The starting design is a 125-residue nanobody set against a bacterial DUF5069 domain-containing protein. All the structures and binding effects described here come from computation, not from measurement.

Target sequence: MGGKVAPLIATIDYGPLGVCQLPRTWHKILLRAKGMLHPDYPDMTKSGLDPMALAVLKLDVEAVLKHIRENLPSYLQFEGWVLEQTRGRIDRDAVEEWNTFLRKRIHNDAKRTEIHATVGRKDDGTLTSAVALNHIEDWHLAHAQLVKRH

Starting nanobody: EVQLVESGGGLVQPGGSLRLSCAASGVTFDDYRMGWFRQAPGKGREFVATHREDGEYSRTNYADSVKGRFTISRDNAGNSVYLQMNSLRAEDTAVYYCLFISRKITMGPIQPQYWGQGTQVTVSS

Computed backbone of the complex, before any changes:
């Protein structure tokens, strides 16, 4: 395997706990811990979607980083750990509000324009969904890695 | 209050160089993106270059039309961004706008972005 891995788990993907972003955050931290995360991606942002998803669950960012880095859990083991840390006390209204926010998120004009330029798609202003724009950017980077391998 | 102060525009011959500067104040320099867009007469704003910082993570990105000719950089104090423009062409003529985006995401619909007033670059014989 040649290059680093662009994450293909989307911001709106979820596991059995039903928390969007959580699988993507786990995957980036695990990839980084193994030296395999694509350099365009931080495993944990200071004020982005990663810490926001953890805040919905009232999880400490450093505790999550330490757990995944030290134990290298499968995703289901990670959710089990989340249930232990939260003592099963997950605010389902906050999760639903969070999931709705992610599904409806729109990128500003500058980010929309930059992504279109990066992936080589003409920007007629009609594709504004952060979900869709993040998808085509992730897929573009993942494709570039795959076709560079020989 | 957010303030972006642009400088360095002017008139230059084809093949020449200019260096644009943008200083940001009134913002938190934590998890941010800064960059340059431009607007030629009769056209919409187009992406030129961005520099993104998030802790020790950084990334630059360029429009295909300027790759290899333009270089974005940041000073060590972290609150200014520069655009070195070499091998200028007539089609680079535009008003160049500095951009600042705080990457602090809220549960609102759109992340705030801040623009400077622009500086004119004219490439003409």
């Amino acid at each position: 395997m040649g290059g680093k891995v662009a994450p293909l788990i989307a911001t709106i993907d979820y596991g059995p706990l039903g928390v969007c972003q959580l699988p993507r955050t786990w995957h980036k931290i695990l990839l980084r811990a193994k030296g395999m995360l694509h350099p365009d991606y931080p495993d944990m942002t200071k004020s982005g979607l990663d810490p926001m998803a953890l805040a919905v669950l009232k999880l400490d960012v450093e505790a999550v980083l330490k757990h995944i880095r030290e134990n290298l859990p499968s995703y289901l083991q990670f959710e089990g750990w989340v249930l232990e840390q939260t003592r099963g006390r997950i605010d389902r209204d906050a999760v639903e509000e969070w999931n709705t926010f992610l599904r409806k998120r729109i990128h500003n004009d500058a980010k929309r324009t930059e992504i279109h330029a990066t992936v080589g798609r003409k920007d007629d202003g009609t594709l504004t969904s952060a979900v869709a724009l993040n998808h085509i950017e992730d897929w573009h980077l993942a494709h570039a890695q795959l076709v560079k391998r020989h | 209050e957010v303030q972006l102060v642009e400088s360095g525009g002017g008139l230059v011959q084809p093949g020449g160089s200019l260096r644009l500067s943008c200083a940001a104040s009134g913002v938190t320099f934590d998890d941010y993106r800064m960059g340059w867009f431009r607007q030629a007469p009769g056209k919409g704003r187009e992406f030129v270059a961005t520099h993104r910082e998030d802790g020790e993570y950084s990334r630059t990105n360029y429009a295909d039309s300027v790759k290899g000719r333009f270089t974005i950089s940041r000073d060590n104090a972290g609150n200014s961004v520069y655009l070195q423009m070499n091998s200028l062409r007539a089609e680079d003529t535009a008003v160049y706008y500095c951009l600042f985006i705080s990457r602090k995401i809220t549960m609102g619909p759109i992340q705030p972005q801040y623009w400077g007033q622009g500086t004119q670059v004219t490439v003409s014989s």

Residues are numbered sequentially along each chain, not by an antibody scheme. The nanobody's CDR1 and CDR2 reach the target loop running from Asp40 to Ser47, while CDR3 lies across the target's Leu49, Met52, Phe101 and Asn108. The framework takes part too, with Phe37, Phe47 and Trp115 covering the target helix that bears Ala110, Glu114 and Ala117. Each mutant is compared with its parent, the best design up to that point.

## Arg52Lys + Met107Pro

Predicted affinity rises with Arg52Lys in CDR2 and Met107Pro in CDR3. Arg52 sat close to the target's Lys111, positive against positive, whereas the lysine only brushes the target's Glu114. Proline gives up methionine's contacts with the target's Glu97 and Trp98 and just grazes Phe101, which the binder's Ile105 now reaches. Less repulsion or a stiffer loop could be responsible, but the substitutions are not tested separately. This mutant becomes the parent.

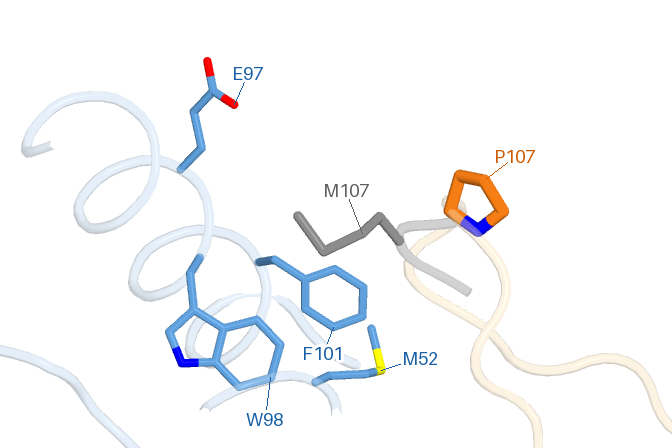
Met107Pro near the target's Glu97, Trp98 and Phe101, with the old side chain gray, the new one orange and target residues blue. Dashes in these pictures mark polar contacts in a single prediction; the discussion ignores those that don't recur across predictions.

## Arg59Gly + Leu99Gly

Arg59Gly in CDR2 with Leu99Gly in CDR3 gives a predicted loss. Arg59 lay against the target's Asp40 and hydrogen-bonded to its backbone, while Leu99 covered the target's Ala110. Neither glycine keeps a lasting contact. The binder's Ile101 picks up Asn108 and Ala110 on the target, apparently too little to compensate, and the parent stays.

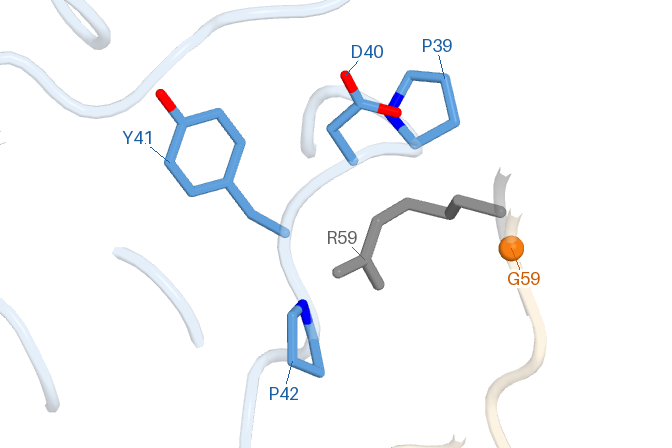
Arg59Gly beside the target's Asp40 and its neighbors.

## Asp31Thr + Arg59Leu

Asp31Thr in CDR1 and Arg59Leu in CDR2 are predicted to be tolerated, leaving the parent in place. Threonine loses aspartate's hydrogen bonds to the backbone of the target's Lys46 and Ser47, though the binder's Asp54 and Arg103 form new ones to this loop. Leucine still rests against the target's Asp40, which suggests that position 59 can do without a positive charge.

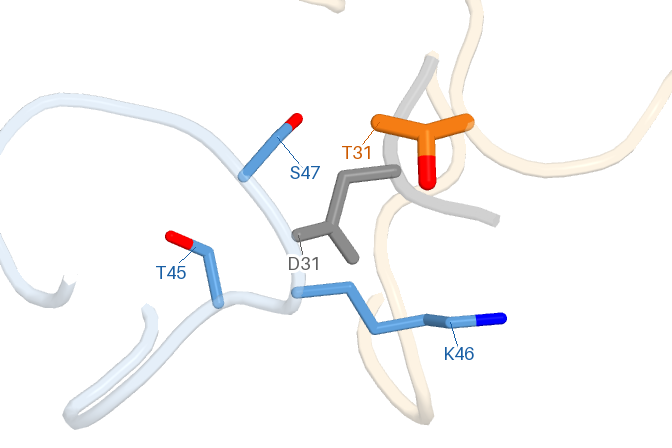
Asp31Thr next to the target's Thr45, Lys46 and Ser47.

## Arg33Lys

With Arg33Lys in CDR1, predicted affinity hardly moves, and the parent is kept. Lysine loses arginine's packing against the target's Lys111, though it stays near that charge, and it preserves the salt bridge to the target's Glu114. Either long, positive side chain seems able to serve here.

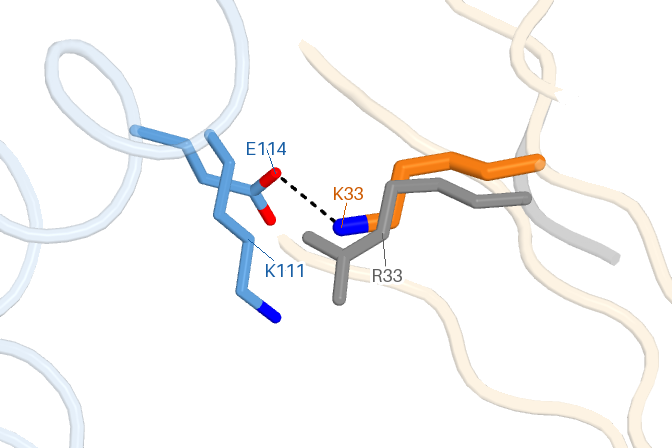
Arg33Lys with the target's Lys111 and Glu114.

## Arg33Thr + Leu99Lys

Combining Arg33Thr in CDR1 with Leu99Lys in CDR3 brings a large predicted loss. The mutant cannot be placed reliably on the target, so its contacts are unknown. Threonine cannot replace the salt bridge to the target's Glu114, and lysine brings a charge to where leucine met the target's Ala110. Either could be costly, and neither is kept.

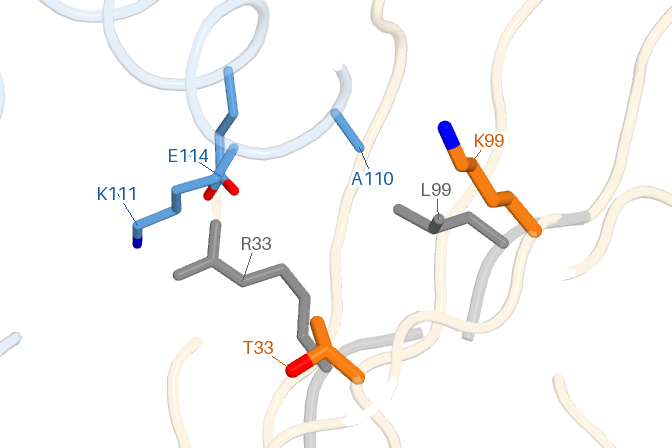
Arg33Thr + Leu99Lys with the target's Ala110, Lys111 and Glu114.

## Ile105Glu + Gln111His

The CDR3 pair Ile105Glu + Gln111His is predicted to be severely damaging and is dropped. Again, no trustworthy binding arrangement emerges. In the parent, Ile105 nestles among the target's Gly48, Leu49, Met52 and Phe101, a greasy patch that should suit a carboxylate poorly. Gln111 bonds to the target's Asn108 through its backbone, which histidine could also do. That makes the glutamate the likelier cause, although this is an inference.

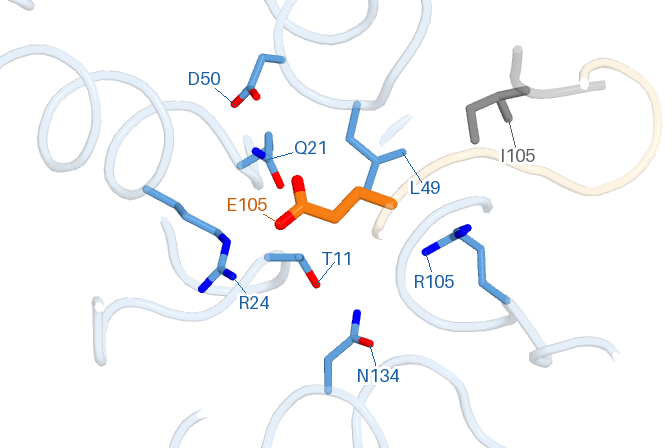
Ile105Glu, laid onto the parent's pose, near the target's Arg24, Leu49, Asp50 and Arg105.

## Tyr57Thr + Arg59Glu

The modelled interaction gets much weaker with Tyr57Thr + Arg59Glu, both in CDR2, so the parent remains. Tyr57 had leaned on the target's Arg32 and hydrogen-bonded to it, a reach threonine probably lacks. Glutamate at 59 would face the target's similarly charged Asp40. Both explanations are plausible, but the mutant's position is too uncertain to check them.

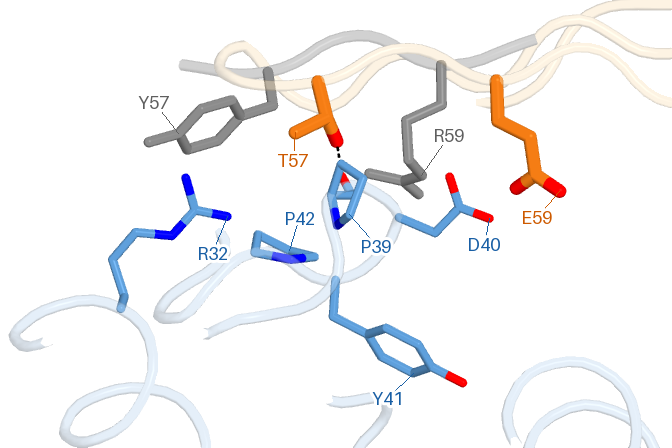
Tyr57Thr + Arg59Glu around the target's Arg32, Asp40 and Pro42.

## Ile101Glu

On its own, Ile101Glu in CDR3 delivers a predicted gain. Isoleucine only skimmed the target's Asn108 and Ala110, while glutamate hydrogen-bonds to Asn108, whose amide is a natural partner for a carboxylate. Nearby, the binder's Arg33 gains a hydrogen bond to the backbone of Ala110, and its Phe47 meets the target's Thr113. These additions seem to outweigh a lost bond to the target's Ser47 and the binder's Lys52 sitting near the target's Lys111. This is the new parent.

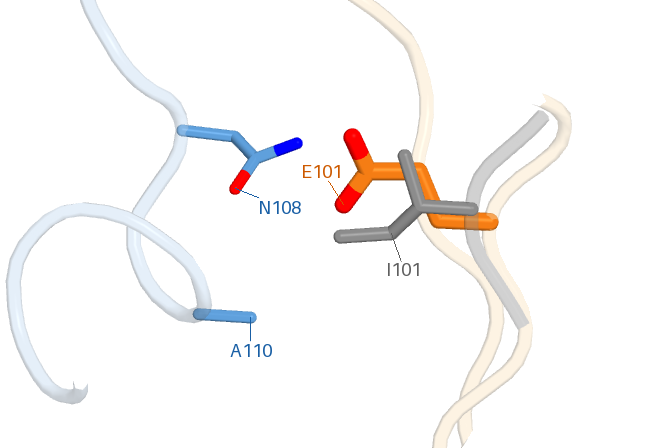
Ile101Glu beside the target's Asn108 and Ala110.

## Ile110Val

Ile110Val in CDR3 is predicted to be neutral and is not adopted. Valine keeps isoleucine's contact with the target's Asn108 and also touches its Ile106. Either branched, nonpolar side chain appears to fit.

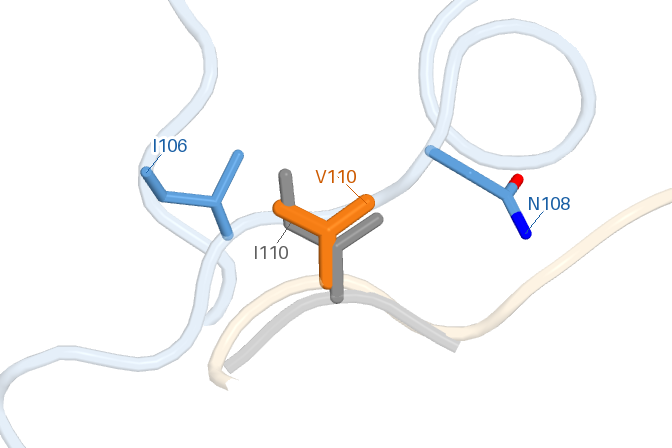
Ile110Val against the target's Ile106 and Asn108.

## Leu99Lys

Leu99Lys in CDR3, this time alone, is expected to hurt badly. Lysine still lies against the target's Ala110, but the binder's Arg33 loses its backbone bond to that residue and its packing with the target's Lys111. The binder's Tyr57 also switches its hydrogen bond from the target's Arg32 to Asp40. A likely reading is that a positive charge is poorly accommodated on this nonpolar spot and disturbs its neighbors. The parent keeps its leucine.

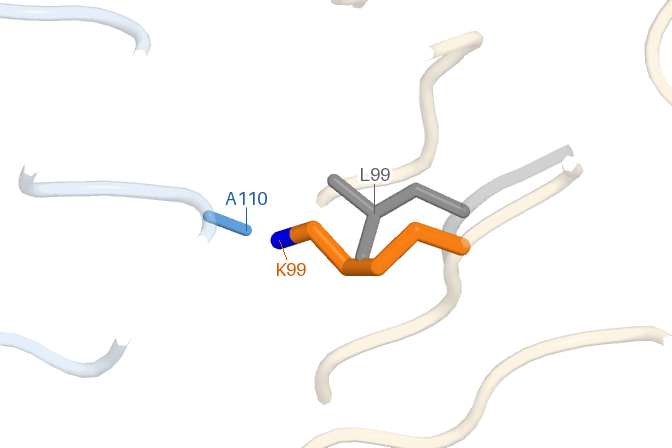
Leu99Lys facing the target's Ala110.

## Arg103Leu + Gln113Glu

Arg103Leu + Gln113Glu, both in CDR3, is predicted to be advantageous. Position 103 stays at the fringe of the target's Ser47 and Gly48. Glu113 keeps glutamine's contact with the target's Asn108 and its hydrogen bond to the backbone of Ala110, then adds contact and a backbone bond with Asp109. The target's backbone NH groups can suit a carboxylate, perhaps offsetting repulsion from the Asp109 side chain. The credit cannot be divided, and both substitutions pass into the parent.

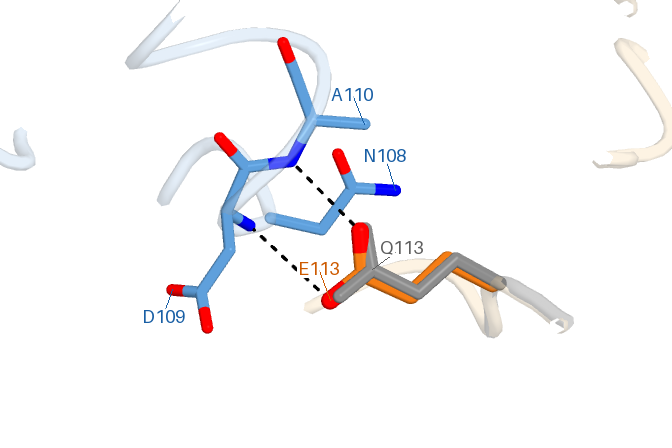
Gln113Glu alongside the target's Asn108, Asp109 and Ala110.

## Asp54Trp + Gly108Ser

Predicted affinity holds level with Asp54Trp in CDR2 and Gly108Ser in CDR3. Tryptophan keeps contact with the target's Thr45 and trades backbone hydrogen bonds at Lys46 and Ser47 for packing against Pro42, possibly an even exchange. Serine, like glycine, scarcely reaches the target's Phe101. The parent is unchanged.

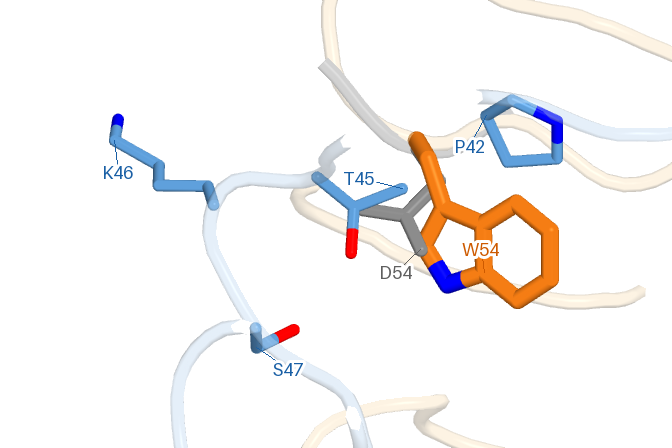
Asp54Trp by the target's Pro42, Thr45, Lys46 and Ser47.

## Asp31Ser

Asp31Ser in CDR1 is predicted to be tolerated but does not displace the parent. Serine keeps the hydrogen bond to the target's Ser47 while shedding aspartate's packing there and at Lys46. The binder's Arg33 also loses its salt bridge to the target's Glu114, so even that pairing may be dispensable.

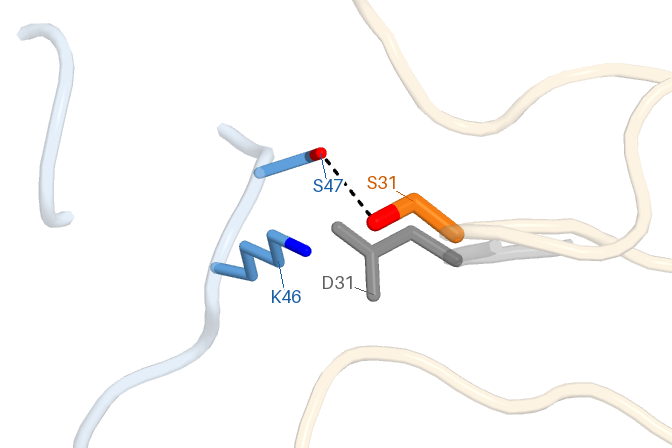
Asp31Ser near the target's Lys46 and Ser47.

## Gly55Ala + Gly108Asp

Gly55Ala in CDR2 plus Gly108Asp in CDR3 leaves the modelled interaction about as strong, and the parent stands. Before and after, position 55 only grazes the target's Lys46 and position 108 its Phe101. Both probably lie too far toward the rim for these substitutions to matter.

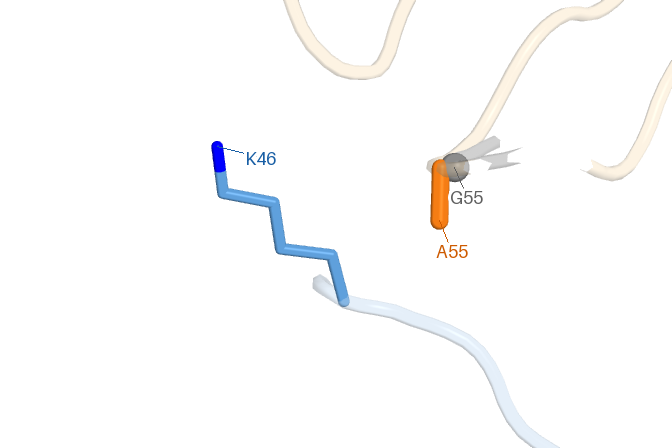
Gly55Ala near the target's Lys46.

## Pro109Phe + Glu113Ala

There is no clear predicted gain or loss from Pro109Phe + Glu113Ala in CDR3. Phenylalanine keeps proline's backbone hydrogen bond with the target's Ile106 and adds packing against its Phe101 and Lys104. Alanine still touches the target's Asn108 but loses the bonds to Asp109 and Ala110. The effects may cancel, or both may be small. Neither substitution is carried forward.

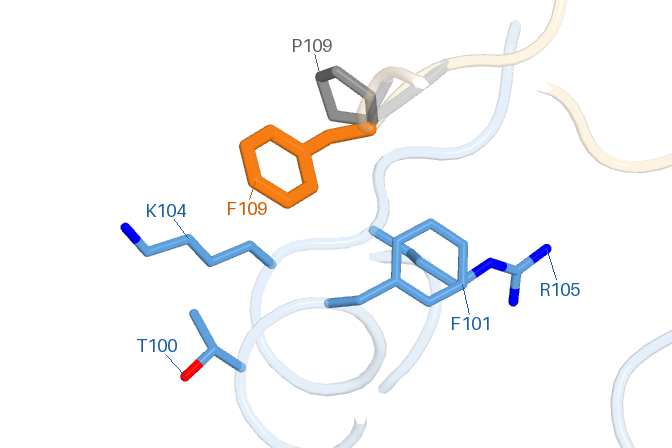
Pro109Phe beside the target's Phe101 and Lys104.

## What the target wants

The best design carries Arg52Lys + Ile101Glu + Arg103Leu + Met107Pro + Gln113Glu. Its predicted affinity is far above the starting design's, and its interface is modelled with confidence.

Final nanobody: EVQLVESGGGLVQPGGSLRLSCAASGVTFDDYRMGWFRQAPGKGREFVATHKEDGEYSRTNYADSVKGRFTISRDNAGNSVYLQMNSLRAEDTAVYYCLFESLKITPGPIQPEYWGQGTQVTVSS

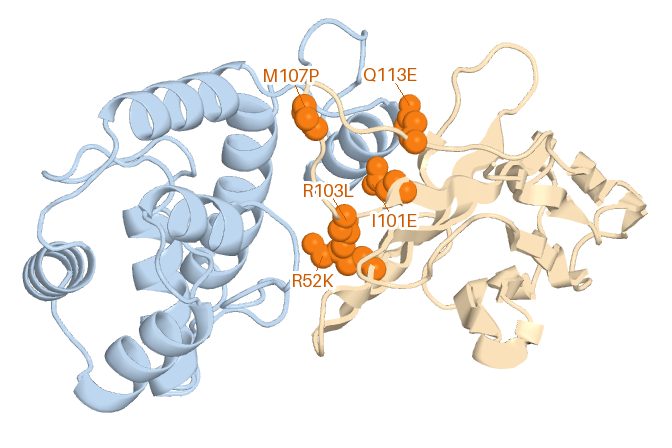
The final complex, with the target pale blue, the binder pale orange and side chains that differ from the start as orange spheres.

The predictions favor nonpolar cover for the target's nonpolar patches: the binder's Leu99 on Ala110, and its Ile105 among Leu49, Met52 and Phe101. Framework Phe37, Phe47 and Trp115 also line the target's helix, though they are never varied. Around the target's Asn108 and the adjoining backbone, hydrogen-bond acceptors are favored, most clearly glutamate at binder position 101 and less certainly at 113.

Elsewhere on the binder, arginine or lysine suits position 33 opposite the target's Glu114, and arginine or leucine suits 59 against its Asp40. Positions 31, 54, 55 and 108 to 110 accept the substitutions tried, with no clear predicted benefit.

Above all, the predictions argue against lysine at 99. On evidence from paired substitutions only, they also discourage an acid at 105 or 59, glycine at 59 or 99, and shortening Tyr57 to threonine.